Student: The target is a PASTA domain-containing protein from Microbaculum marinum, possibly just one domain of it: MPIRSTGIVLATLAGVTIPMCNASAALAPEYDRARQFAAVAEDGDVAAALADHGLIDRIEWMEDLTYKVWSQNCFVLVTLAPVPPKDGMVGATDYDPAPGTVECE

The starting design is a 67-residue minibinder: GSLSAKEIKEKLRELLYQLMEENSLKGPVTKMIFERISVDGKIEFRLILSRNPDDERPVSIIRAPAQ

Modelled complex:
Amino acid sequence: MPIRSTGIVLATLAGVTIPMCNASAALAPEYDRARQFAAVAEDGDVAAALADHGLIDRIEWMEDLTYKVWSQNCFVLVTLAPVPPKDGMVGATDYDPAPGTVECE
Amino acid sequence: GSLSAKEIKEKLRELLYQLMEENSLKGPVTKMIFERISVDGKIEFRLILSRNPDDERPVSIIRAPAQ
């Protein structure tokens, strides 16, 4: 019994490898880190977490998306969640800070 | 927002602008610290940036006084 499986389905896309991830506003790591500092400094929940201990007086980058924020001898670790641009807008990634537990030394 | 967040936002943008004008953000960074400190009874803001963890000296210290 000869096998005559011809013309099954060509279906595959034309092997399109067009990288459509351009238009990303990816910044050099140092510039994106500066935007992350701004997000931490502007966040109301971070400020509220430390409010009983005074004004924020130091923000340190610890590692990727992780910042240590101080008021006097107390600190909170803040993690940033990336937020992609909405509604097809072109732009840099935004960040949503989430403060952890306050620790005092 | 709190007064501290407003002060930091304003001074952070000022210090970042200075770094960009100096092209000081070029290349990898291993340390970046914003701080609000008292120096001789006057408040100032600093941005401290280092590119080499083995070098104790910061690469850049940019200062701006409080209002």
């Amino acid at each position: 019994m000869p096998i005559r499986s011809t013309g099954i389905v060509l279906a595959t896309l034309a092997g399109v490898t067009i990288p459509m991830c351009n238009a990303s506003a990816a910044l050099a790591p140092e510039y994106d880190r500066a935007r992350q500092f701004a997000a931490v400094a502007e966040d109301g929940d971070v400020a509220a977490a430390l409010a009983d201990h005074g004004l924020i007086d130091r923000i340190e980058w610890m590692e990727d998306l992780t910042y240590k924020v101080w008021s006097q001898n107390c600190f909170v670790l803040v993690t940033l969640a990336p937020v992609p641009p909405k509604d097809g807008m072109v732009g840099a990634t935004d960040y949503d800070p989430a403060p952890g537990t306050v620790e005092c030394e | 927002g709190s007064l501290s967040a407003k002060e930091i936002k304003e001074k952070l943008r000022e210090l970042l602008y200075q770094l960009m004008e100096e092209n000081s953000l070029k290349g990898p960074v291993t340390k970046m610290i914003f701080e609000r400190i008292s120096v001789d009874g006057k408040i100032e803001f600093r941005l401290i940036l280092s590119r080499n963890p083995d070098d104790e000296r910061p690469v850049s210290i940019i200062r701006a006084p409080a209002q």

Where do they meet?

Tutor: The binder's first helix lies against target residues including A34, F37, A41 and E42. Its first strand pairs with a target strand through backbone hydrogen bonds to D57, I59 and W61. All structures and binding effects here are computed, so experiments might show otherwise. Each trial is compared with the reference, the best design so far.

Student: What do the binder replacements L25K and R36N do?

Tutor: They are predicted to diminish binding sharply. In the reference, loop residue L25 rests on target E30 and Y31, while strand residue R36 contacts target D57. The variant has no reliable pose, so its contacts are unknown, and either replacement could be responsible.

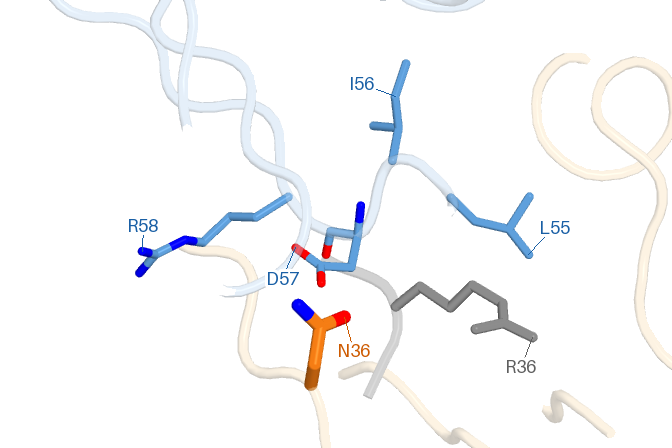
R36N is overlaid on the reference pose near target I56, D57 and R58, with the old side chain gray, the new one orange and target residues blue. The close-ups each come from a single predicted structure, whose polar contacts are dashed; the text follows the consensus of the predictions, so the two can differ.

Student: What about I8L with M20V?

Tutor: Predicted binding is about the same, so the reference stays. Both sit in the first helix. L8 meets target A41 and I56 as isoleucine does, and V20 keeps methionine's contact with target Y31. These hydrophobic substitutes appear to do similar jobs.

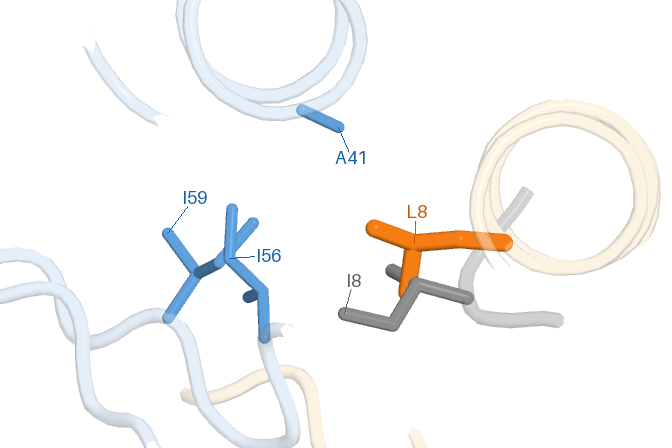
I8L is shown with target A41, I56 and I59.

Student: And P28E with F34Y?

Tutor: This pair is predicted to diminish binding. Loop position 28 has no lasting target contact either way. On the strand, Y34 keeps the contact with target F37 and the backbone bond to I59, and also leans on I59. Burying a hydroxyl or losing proline's rigidity might cost something, but the contacts don't explain the decline.

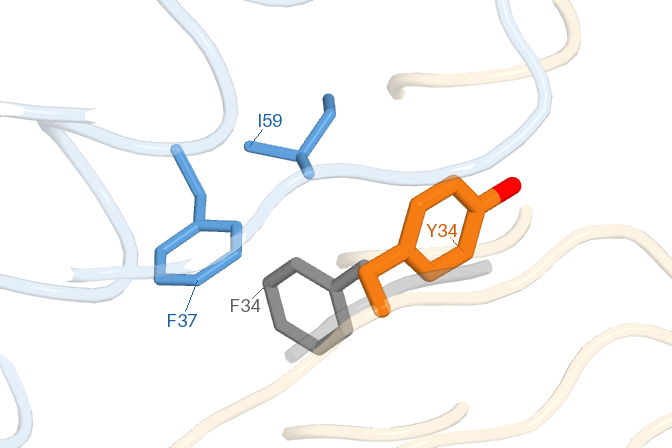
F34Y is shown beside target F37 and I59, with the old binder overlaid on the new pose.

Student: How does K42F fare?

Tutor: It leaves predicted binding essentially unchanged and is not kept. Neither side chain at this second-strand position steadily touches the target. A salt bridge appears between binder E35 and target R58, without evident benefit.

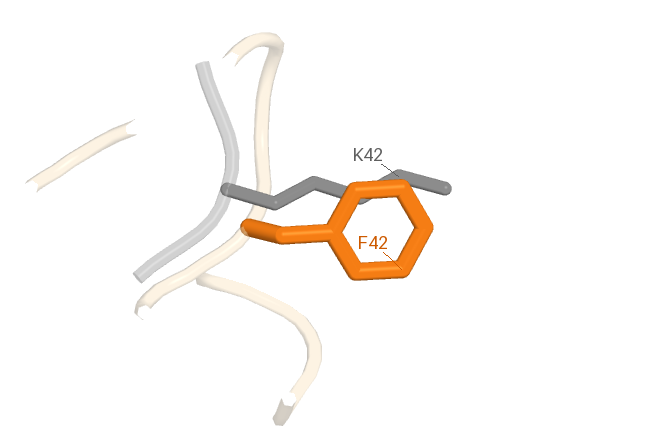
K42F is shown with no target residue close enough to draw.

Student: What happens with L12E?

Tutor: It is predicted to diminish binding greatly. L12, in the first helix, sits against the ring of target F37, and with glutamate the binder cannot be placed with confidence. The likely reason is the cost of pulling a charge out of water and onto a hydrophobic surface.

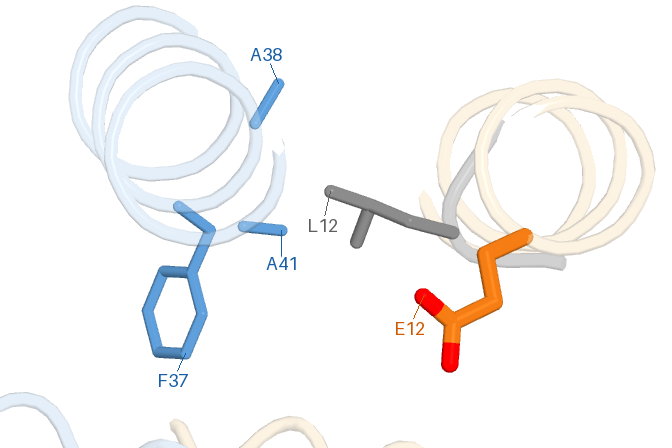
L12E is overlaid on the reference pose near target F37, A38 and A41.

Student: And E35W?

Tutor: That replacement is also predicted to diminish binding greatly. Strand residue E35 lies against target R58, whereas the variant has no dependable pose. An acid plausibly suits that positive neighbor better than a bulky, uncharged ring does.

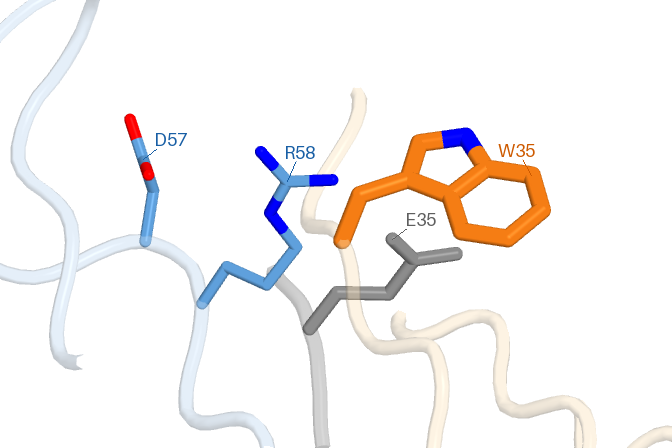
E35W is overlaid on the reference pose near target D57 and R58.

Student: What do L16F and T30K do?

Tutor: They are predicted to boost binding, and both enter the reference. On the helix, L16 contacts target A34, while F16 reaches R33, A34 and F37. Strand position 30 grazes target W61 before, and W61 and M62 after. Binder M20 also gains contact with target E30. The larger ring probably fills space against the target helix, though this trial doesn't separate the two replacements.

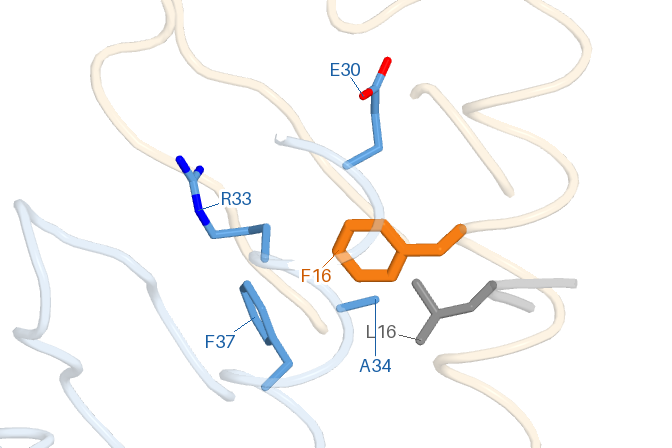
L16F is shown with target E30, R33, A34 and F37.

Student: How about F16V with I33V?

Tutor: Together they are predicted to diminish binding. V16 keeps target A34 but loses R33 and F37, while V33 retains isoleucine's strand contacts with target R58 and E60. Binder S4 leaves target L55, and binder E35 gains a salt bridge to R58. Shorter reach at position 16 is a plausible cause, but I33V may contribute.

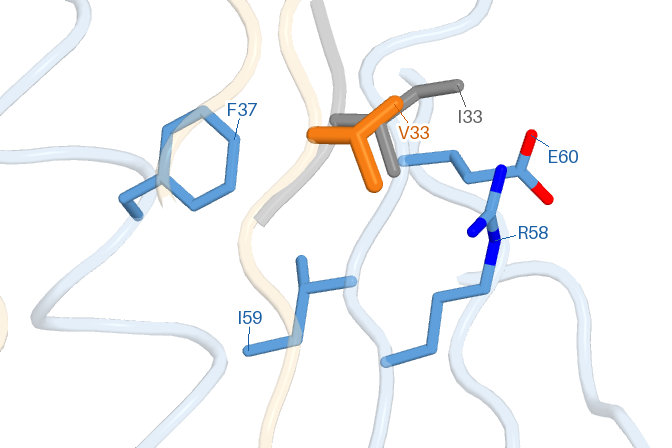
I33V is shown with target F37, R58, I59 and E60.

Student: What about E35D with R36H?

Tutor: This trial is predicted to diminish binding severely. D35 still meets target R58, but H36 rests against target D57 without arginine's backbone hydrogen bond. Binder S4, I8 and F34 also lose packing against target L55, A41 and I59, respectively. This suggests that disturbing the end of the strand loosens the neighboring helix too.

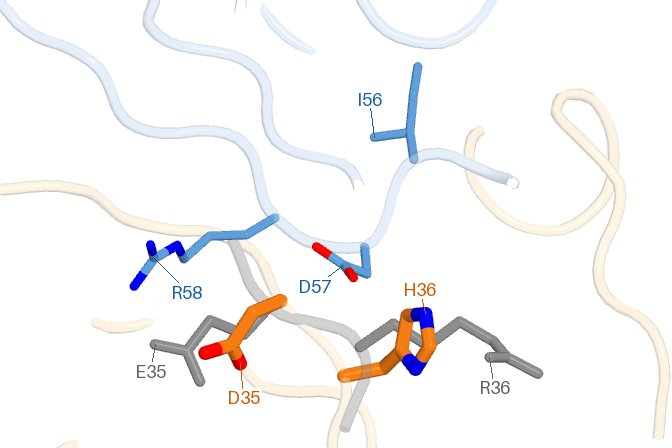
E35D and R36H are shown with target I56, D57 and R58.

Student: And I8Q with L12I?

Tutor: The pair is predicted to diminish binding. Q8 gives up target A41 and I56 for L55, while I12 stays on target F37. The binder shifts, with its V29 reaching target R33 and its S4 leaving L55. Polar glutamine may suit the hydrophobic patch poorly, and isoleucine's branching near the backbone may alter the helix's fit.

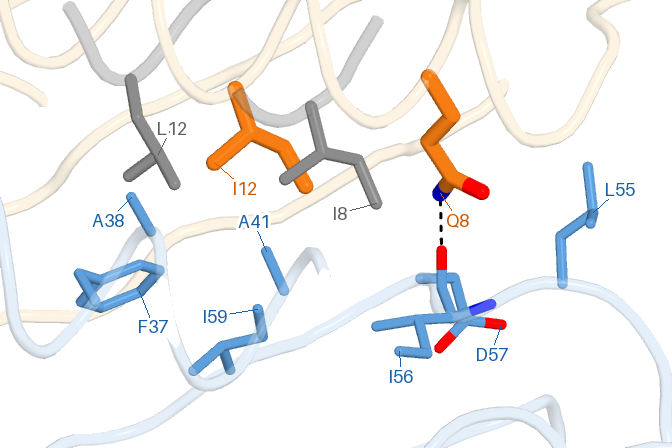
I8Q and L12I are shown with target F37, A41, L55 and I56.

Student: What comes of K9Y with L12R?

Tutor: They are predicted to diminish binding by a wide margin. K9 forms a salt bridge with target E42, whereas Y9 only brushes target A47 and I56. R12 trades packing on target F37 for a hydrogen bond to the I56 backbone. The binder moves, its S4 and I8 lose their contacts, and its K31 meets target E60. Taken with L12E, this suggests that position 12 tolerates neither charge, although the lost salt bridge could matter too.

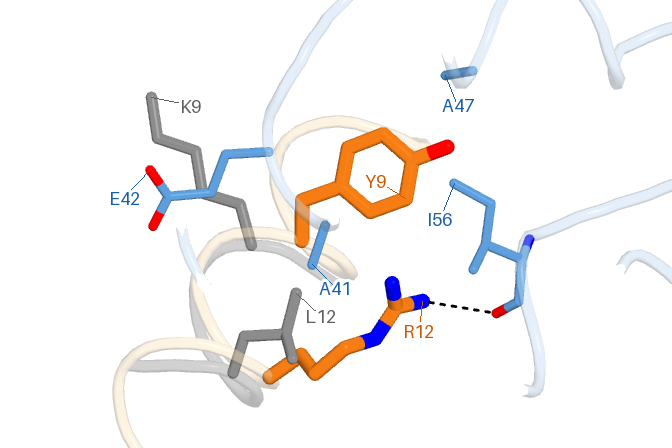
K9Y and L12R are shown near target A41, E42, A47 and I56, with the old binder overlaid on the new pose.

Student: What does S4E do?

Tutor: By itself it is predicted to diminish binding sharply. S4 touches target L55 from the start of the helix, and no trustworthy pose emerges with glutamate. A longer, charged side chain may fit poorly beside that leucine.

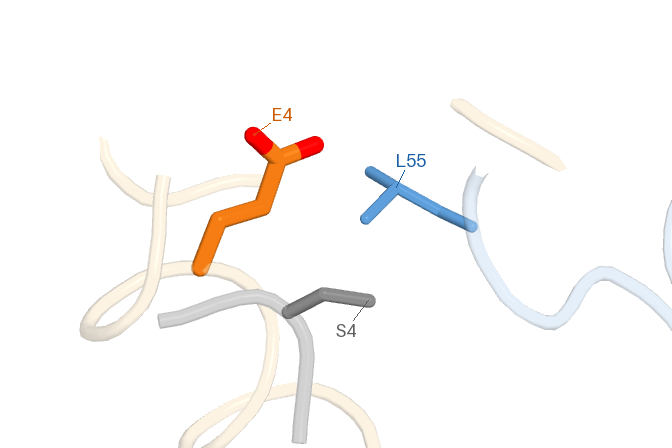
S4E is overlaid on the reference pose beside target L55.

Student: And D54N?

Tutor: Predicted binding holds about level, and the reference stays. Neither residue at this loop position makes a stable target contact, which may be why removing the charge matters little.

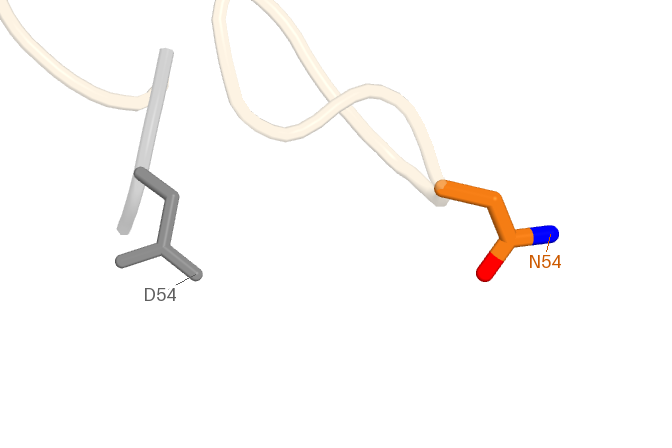
D54N is shown with the old binder overlaid on the new pose and no target residue nearby.

Student: How do K31P and R36H fare?

Tutor: They are predicted to diminish binding greatly. In the reference, K31 lightly touches target E60 and W61, and R36 bonds to the backbone of target D57. The variant's placement is uncertain. Proline lacks a backbone NH and often distorts strands, but R36H also appears in an earlier poor pair, so proline can't take sole blame.

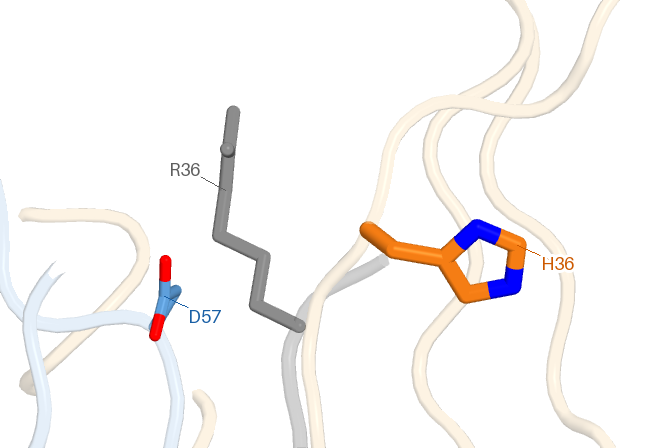
R36H is overlaid on the reference pose beside target D57.

Student: What about F16V with F34V?

Tutor: This combination is predicted to diminish binding. V16 touches target E30 in place of R33, A34 and F37. V34 keeps target F37 and the backbone bond to I59, but loses its packing against I59. As the pose shifts, binder S4 and I8 lose their contacts, while binder E35 gains a salt bridge to target R58. The valines probably leave space that the rings fill, though their separate effects are unknown.

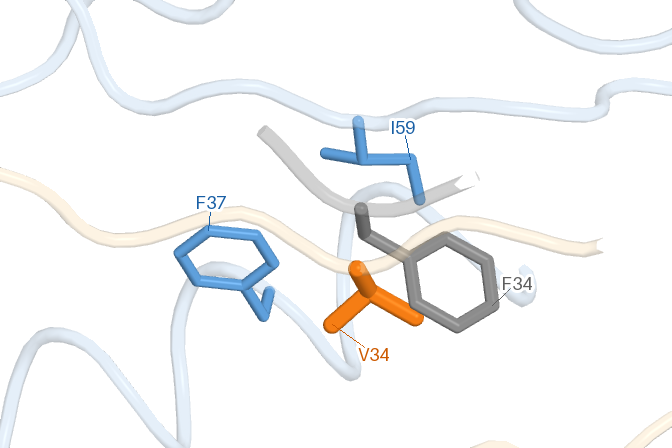
F34V is shown with target F37 and I59.

Student: And I8L with M20R?

Tutor: These are predicted to boost binding, and both are carried forward. L8 keeps target A41 and I56, while R20 only skims target E30 and Y31, where methionine packs. The contacts don't explain the gain. Arginine might favor the acidic surroundings of E30, but the earlier neutral pairing of I8L with M20V has a different background and cannot settle the credit.

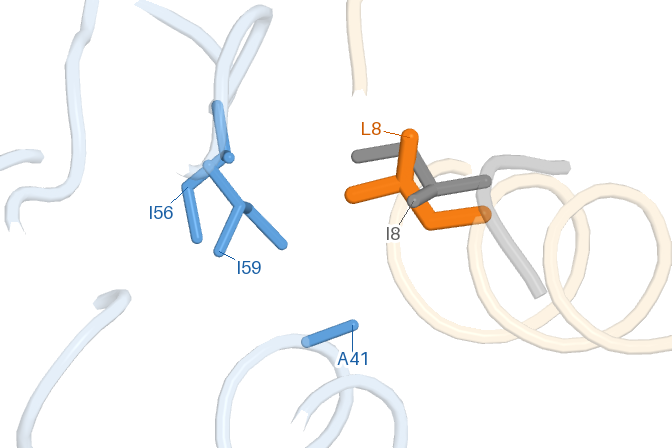
I8L is shown with target A41, I56 and I59.

Student: What does S50E do?

Tutor: It is predicted to boost binding and joins the reference. Position 50, on the second strand, has no persistent target contact before or after. Elsewhere, binder K31 gains a salt bridge to target E60, so the effect may be indirect, by a route the contacts don't reveal.

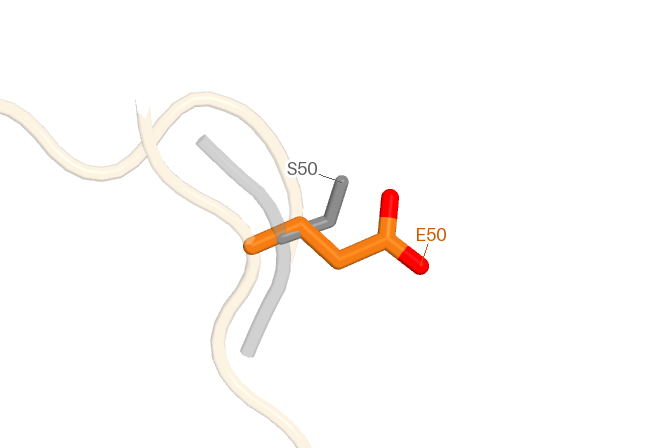
S50E is shown with no target residue close enough to draw.

Student: Which design is best overall?

Tutor: The one carrying I8L, L16F, M20R, T30K and S50E, which has a confidently modelled interface and is predicted to bind far better than the start: GSLSAKELKEKLRELFYQLREENSLKGPVKKMIFERISVDGKIEFRLILERNPDDERPVSIIRAPAQ

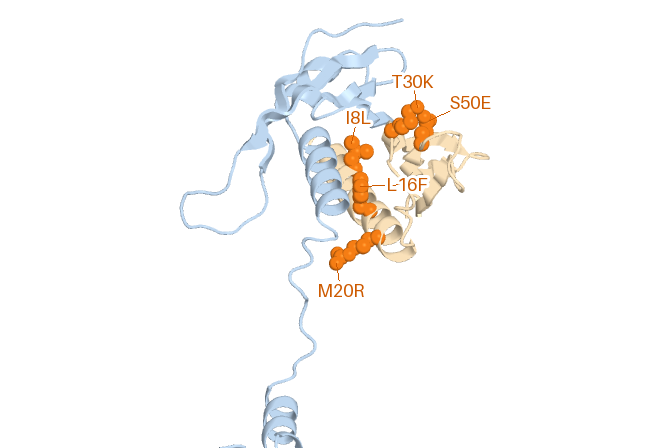
The final complex shows the target in pale blue and the binder in pale orange, with side chains that differ from the start as orange spheres.

Student: What does this target want from a binder?

Tutor: The predictions favor a hydrophobic helix face beside a paired strand. On the helix, that means leucine or isoleucine at position 8 against target A41 and I56, leucine at 12 against F37, and phenylalanine at 16 spanning R33, A34 and F37. On the strand, binder M32, F34 and R36 make backbone bonds to target W61, I59 and D57, with M32 and F34 also covering target F37.

Around that core, the favored design has small S4 beside target L55, and K9, K31 and E35 facing the opposite charges of target E42, E60 and R58. It also carries R20, K30 and E50, whose roles are less clear.

Single replacements argue against glutamate at binder positions 4 and 12, and tryptophan at 35. Paired replacements suggest, less firmly, avoiding a polar residue at 8, arginine at 12, smaller side chains at 16 and 34, proline at 31 and histidine at 36.